Scientist: The target is an alkyl sulfatase C-terminal domain-containing protein from Planctomycetota, possibly just one domain of it, and the binder is a nanobody of 116 residues.

The target sequence is: MASPAPADFTAILARMIALIDTKLSPVQREKLATAMPSIQWEFPDVDTKLCLAASNDALRVAEPVDHPPFVVRMARSTLEDAAFGRRSLGAAFLAGRIHVRGMNPLRLREFIMLVDPLLESYREAYLESASPPSAPVS

The starting nanobody is: QVQLQESGGGLVQAGGSLRLSCVASGRTISDDMMVWFRQAPGKERKFVAAIFDDLLFYAESVKGRFTISRDNAKNTVHLQMNSLKPEDTAVYYCHSRDFEEGPVYWGKGTQVTVSS

Predicted starting complex, target first:
């Protein structure tokens, strides 16, 4: 059975970022903010860019910039395949399906720890967007 | 000018072993992510193994059979390939990733042929 089409990919990504924030401990958020205070996500196949800004207080959406210090670029399908278990994000990265600029060993170690919360959050955001509107809850 | 030179390929019987080497010149690779890829005839280039600092990664199809290692004193990356199968037949490419705004580097490849 086919799911309803998602409404807006940018909205799914923004929701994903909010959901990731709920899954991180304060220590994890501080480590992320130290290693990667911004992560620019780029999806050229669907002409979409979005920045995750990390601080000690929160993860939030920020405006994409022309020369971001840390970029992760992939097809939308690459992210979805990982989120739904068809191919791991790490394997896609190592196979050259994910392009990264600004990576260093510290960032890679912290990015690896981010992967499971990220994929879980994307999956949740995607399914929320594909669900029909709910009846009012009493 | 950066050059990556693979060696150690050849013809081997199924079940045999080969050790590939990739020597880098023009750049110290100790801080790079070094990756082995392979490409069978008519197929896309596929990830095999990678090393970045103390982090090691392997494709599922080679786990337990292949081992990636690095010798920083010789500016060299190795791929030890054991228990070779005919499906391992491919050109193996060494790849260097500098995650700054510089170019990525590829070797010219070394042929590995595994006969049954």

What is the site like?

Colleague: It runs from target F93 to I112. F93, L94 and A95 are helical, G96 and I98 lie in a loop, and V100 and R101 form a strand. A loop of G102, M103 and N104 then leads to helical P105, L108, R109 and I112. Numbering is sequential along each chain, with no antibody scheme. All structures here are computed, and each change in binding reflects how a structure prediction model rates that variant's interface.

Scientist: The starting design is the running best for now. What does the first step, F52V in the binder's CDR2, do?

Colleague: F52V is predicted to impair binding. Valine replaces a broad aromatic ring with a short branched side chain, so lost hydrophobic surface may matter. However, neither the starting design nor this variant is placed reliably on the target, so there are no contacts to confirm that.

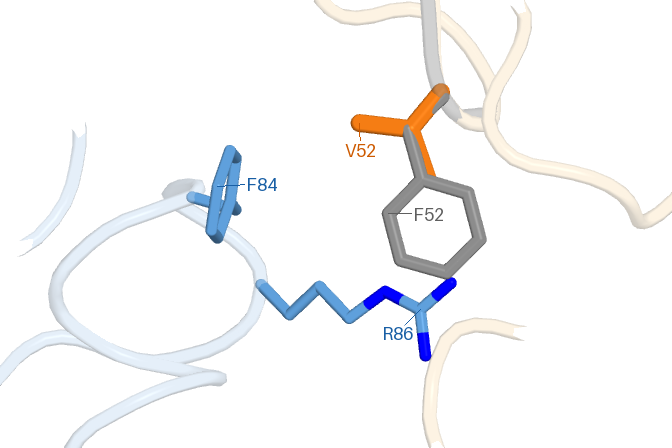
F52V near target F84 and R86, with the old binder laid onto the new pose, the old side chain in gray, the new one in orange and target residues in blue. Dashes in these pictures mark polar contacts in a single prediction; the discussion ignores those that don't recur across predictions.

Scientist: What about D54M, in the same loop?

Colleague: Predicted binding is essentially unchanged. A short acidic side chain becomes a longer, flexible, nonpolar one, and the pose remains uncertain. Removing this charge is apparently not enough in itself, and the starting design stays the running best.

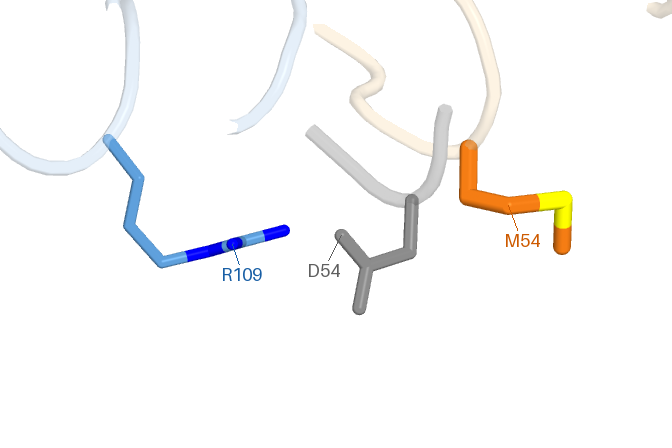
Close-up of D54M with target R109.

Scientist: And F99Y, over in CDR3?

Colleague: That substitution is predicted to be deleterious. It keeps the ring and adds a hydroxyl, which can be costly to bury without a hydrogen-bond partner. With no dependable pose before or after, that is only a possibility.

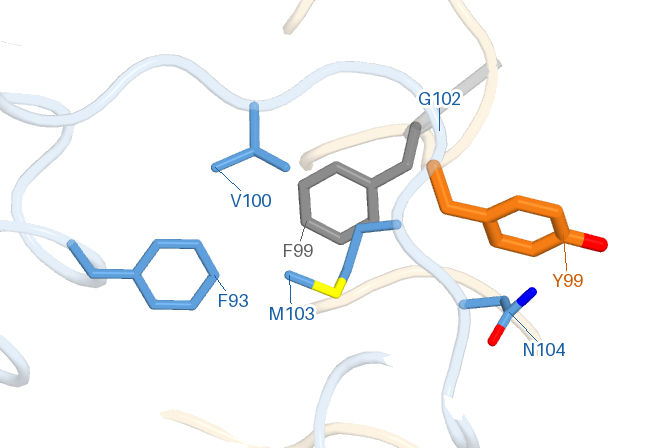
Close-up of F99Y with target F93, V100, G102, M103 and N104.

Scientist: How does L55D in CDR2 fare?

Colleague: It is inferior by the score. Aspartate puts a charge where leucine offers a nonpolar surface, which would be unfavorable if this position lies against hydrophobic target residues. The model does not settle on a placement for either design.

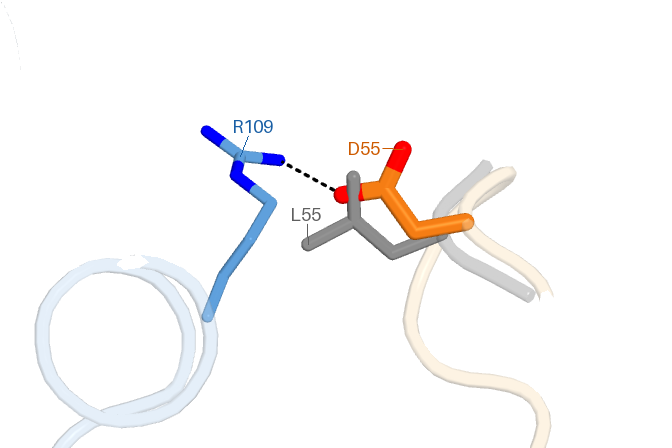
L55D with target R109, the old binder laid onto the new pose.

Scientist: What happens with A50H, also in CDR2?

Colleague: A50H is predicted to destabilize the complex. Histidine is much bulkier and more polar than alanine, so it might crowd its neighbors or the target. Both poses are too uncertain to tell.

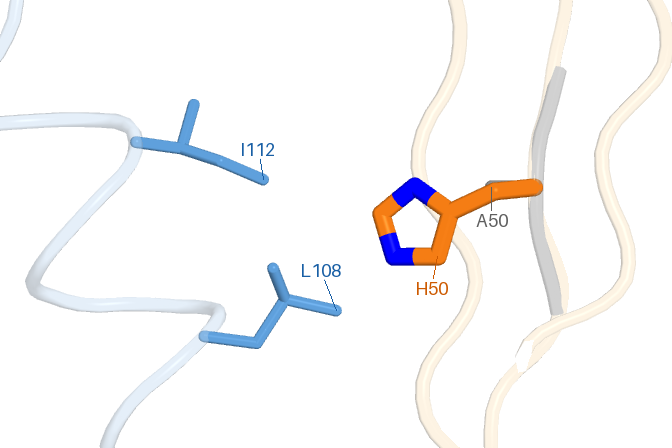
A50H with target L108 and I112, the old binder laid onto the new pose.

Scientist: Back at binder position 52, what does F52A do?

Colleague: Predicted binding is reduced. Alanine leaves only a methyl group, and again there are no trustworthy contacts to compare. Together with valine, it suggests that a smaller aliphatic side chain cannot stand in for this ring.

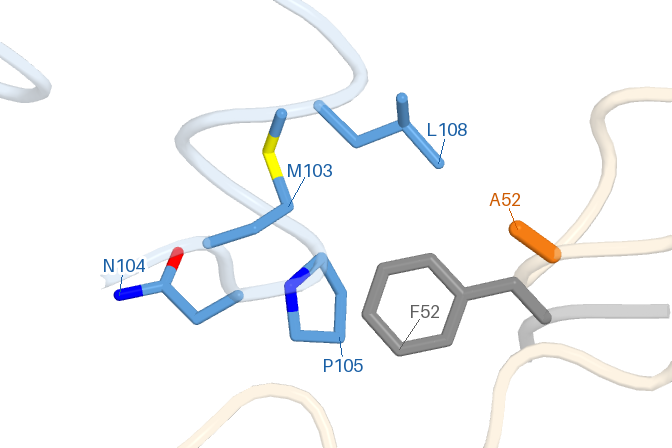
Close-up of F52A with target M103, N104, P105 and L108.

Scientist: And its CDR2 neighbor, with D53W?

Colleague: D53W is predicted to impair binding. It removes a negative charge and introduces the largest side chain at once. The binder still has no clear placement, so the two effects cannot be separated.

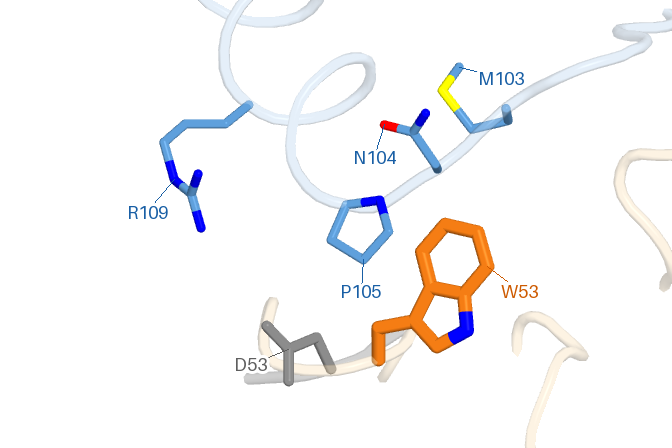
Close-up of D53W with target M103, N104, P105 and R109.

Scientist: What is the result for F99S in CDR3?

Colleague: The variant is inferior to the running best by the score. Serine is small and polar, and gives up nearly all of phenylalanine's nonpolar surface. That is a plausible cost, though the unresolved poses cannot demonstrate it.

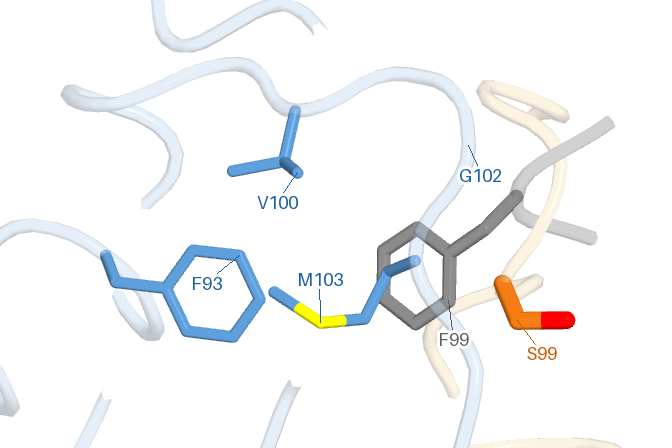
Close-up of F99S with target F93, V100, G102 and M103.

Scientist: How about R97W, in that loop too?

Colleague: It is predicted to be deleterious. Arginine is flexible and can donate several hydrogen bonds, whereas tryptophan is rigid and its ring can donate only one. Neither design docks convincingly, so contacts do not explain the result.

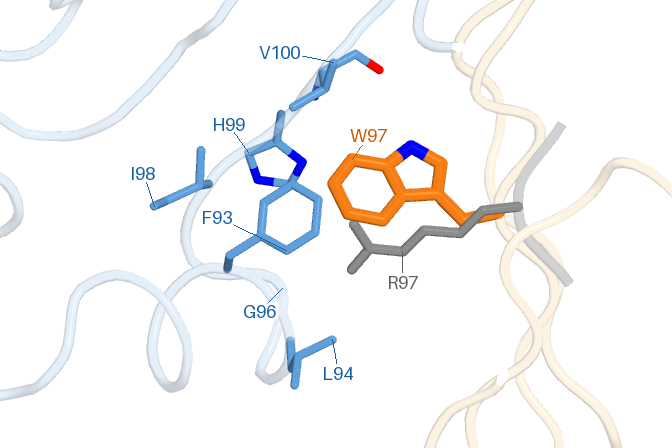
Close-up of R97W with target F93, L94, G96, I98, H99 and V100.

Scientist: What does F99E give?

Colleague: F99E is predicted to destabilize the complex, and the pose is still undetermined. Tyrosine, serine and glutamate all add polarity at binder position 99, which hints that it prefers a purely nonpolar side chain. No substitution has been kept so far.

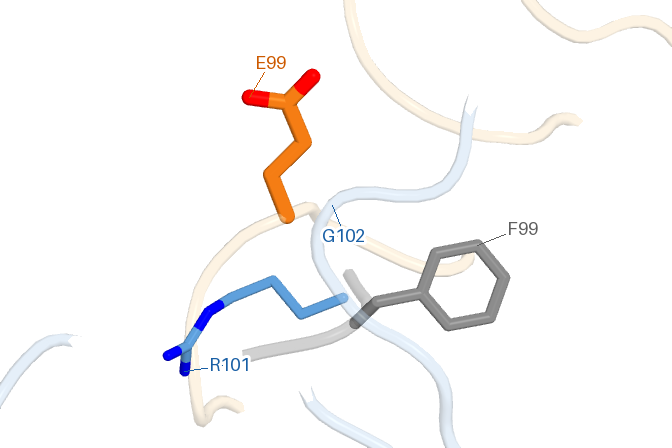
F99E with target R101 and G102, the old binder laid onto the new pose.

Scientist: Returning to CDR2, what about D54S?

Colleague: D54S is predicted to improve binding, and it becomes the running best. The binder now takes up a defined pose, yet S54 makes no consistent contact with the target, so its contacts do not explain the gain. Methionine also removes the charge, with no predicted benefit. Serine's small size or polarity may therefore matter, perhaps through the shape of the loop.

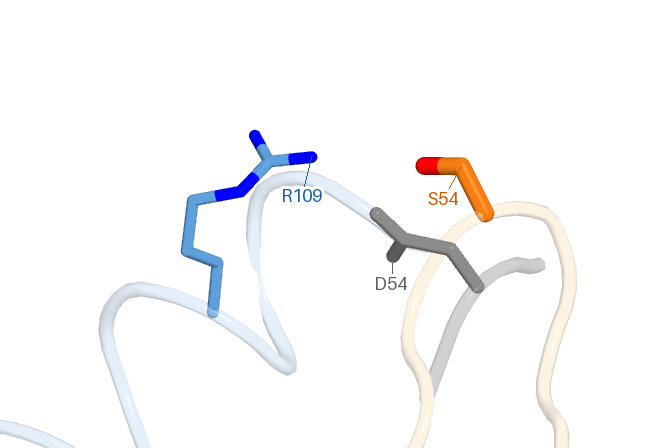
Close-up of D54S with target R109.

Scientist: With S54 in place, what does F52Y do?

Colleague: Predicted binding is improved, so Y52 is carried forward with S54. Phenylalanine and tyrosine both rest against target M103, N104, P105 and L108. Elsewhere, a backbone hydrogen bond from binder E100 to target H99 disappears.

No new contact accounts for the improvement. Tyrosine keeps the ring that valine and alanine lack, and its hydroxyl may be comfortable at a partly polar spot, but that is an inference.

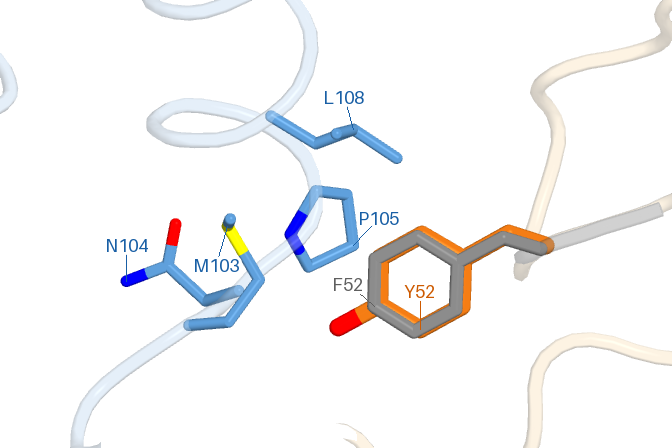
Close-up of F52Y with target M103, N104, P105 and L108.

Scientist: On that background, how does F99L in CDR3 fare?

Colleague: F99L is predicted to improve binding by a large margin, and it joins the running best. Binder F99 lies against target F93, V100, M103 and L108, with a backbone-to-backbone hydrogen bond to V100. Leucine keeps F93, V100 and M103 but leaves L108, and its backbone bonds to target G102 and M103 instead.

The binder also shifts on the target. Its framework residue F37 moves from target L94 to A95, and its CDR2 residue F57 moves from target I112 to L94. Binder R97 stops leaning on target F93 and gains a hydrogen bond to the backbone of target L94.

Leucine stays nonpolar, unlike the three earlier replacements, and is more compact than phenylalanine. It may let CDR3 sit better along the target backbone, though the gain could come from any part of this rearrangement.

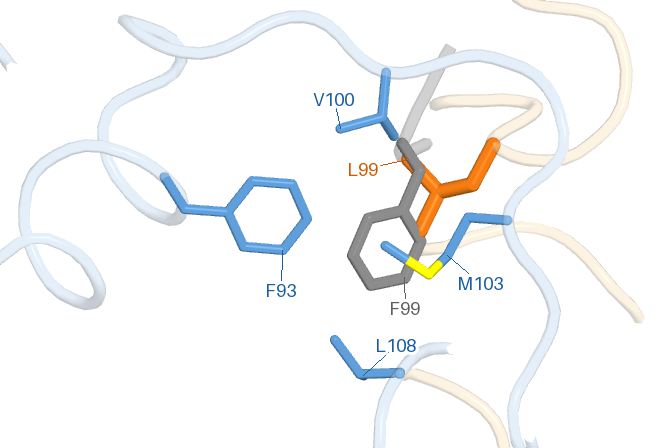
Close-up of F99L with target F93, V100, M103 and L108.

Scientist: What happens with Y52R in CDR2?

Colleague: Predicted binding is sharply reduced, and the running best keeps Y52. In that design the tyrosine covers target N104, P105 and L108, while the arginine variant can no longer be placed with confidence. A flexible, charged side chain is probably a poor substitute for a flat ring against proline and leucine. This fits valine and alanine too, since only the aromatic residues do well here.

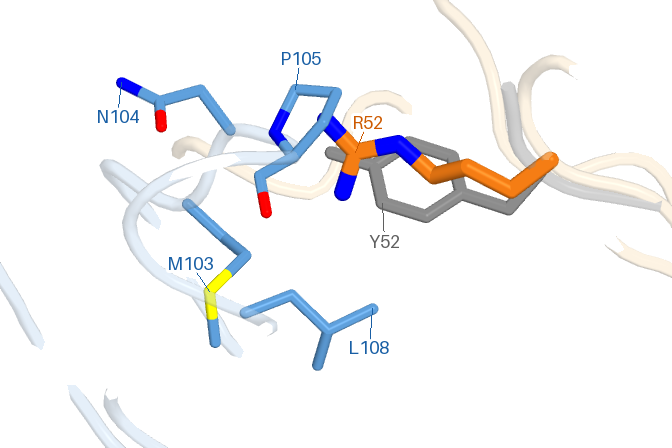
Y52R with target M103, N104, P105 and L108, the variant laid onto the earlier design's pose.

Scientist: And L55F, further along CDR2?

Colleague: L55F is predicted to be beneficial and becomes the running best. Leucine reaches only target L108, while phenylalanine spreads over P105, L108, R109 and I112. The wider ring seems to cover more of this helix face, possibly including the nonpolar stem of R109. A need for hydrophobic coverage would also explain the earlier result with aspartate.

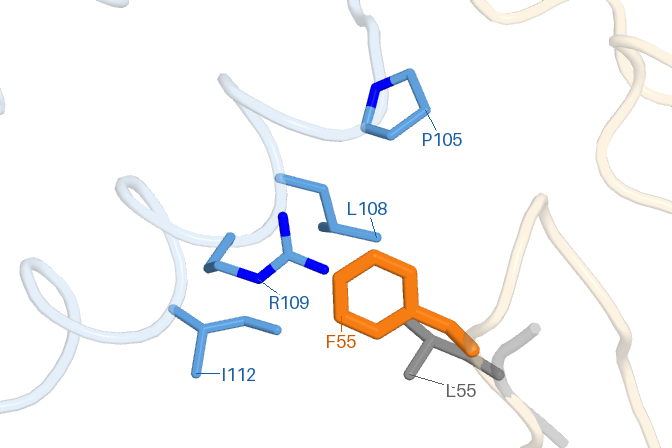
Close-up of L55F with target P105, L108, R109 and I112.

Scientist: Which design is best overall?

Colleague: The one combining F52Y, D54S, L55F and F99L. It is far superior to the start by the score, and its interface is predicted with confidence.

Its sequence is: QVQLQESGGGLVQAGGSLRLSCVASGRTISDDMMVWFRQAPGKERKFVAAIYDSFLFYAESVKGRFTISRDNAKNTVHLQMNSLKPEDTAVYYCHSRDLEEGPVYWGKGTQVTVSS

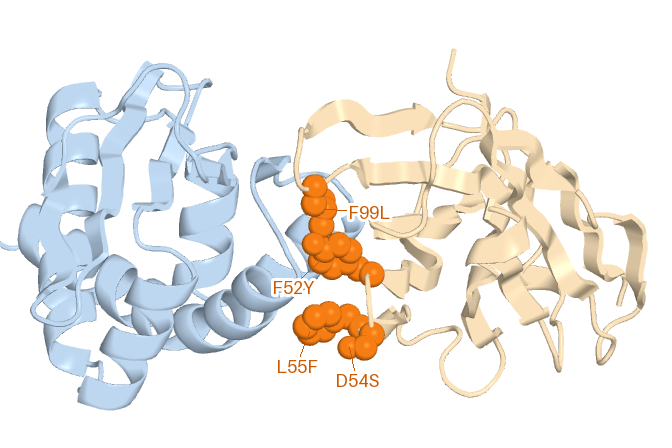
The whole final complex, with the target in pale blue, the binder in pale orange and the side chains that differ from the start as orange spheres.

Scientist: So what does this target want from a binder?

Colleague: The predictions favor nonpolar coverage of two patches, with backbone hydrogen bonds between them. On the helix from target P105 to I112 and the loop before it, they favor aromatic rings at binder positions 52 and 55, with tyrosine and phenylalanine the best tried. Binder D53 also touches target P105, while position 54 does best with a small serine.

Around target F93, V100 and M103, they favor a compact hydrophobic leucine at binder position 99. Its backbone pairs with target G102 and M103, and the backbone of binder E100 also bonds to G102. In the final model, binder R97 lies against target F93 again and hydrogen-bonds to the backbone of F93 and I98. Binder M33 in CDR1 meets target F93, framework F47 and CDR2 F57 meet L94, and F37 meets A95, though none of these four is varied.

The predictions disfavor small or positively charged side chains at binder position 52, aspartate at 55, and polar or charged ones at 99. They also argue against histidine at 50 and tryptophan at 53 or 97. Apart from Y52R, those warnings come from designs with uncertain poses, so their structural reasons are tentative.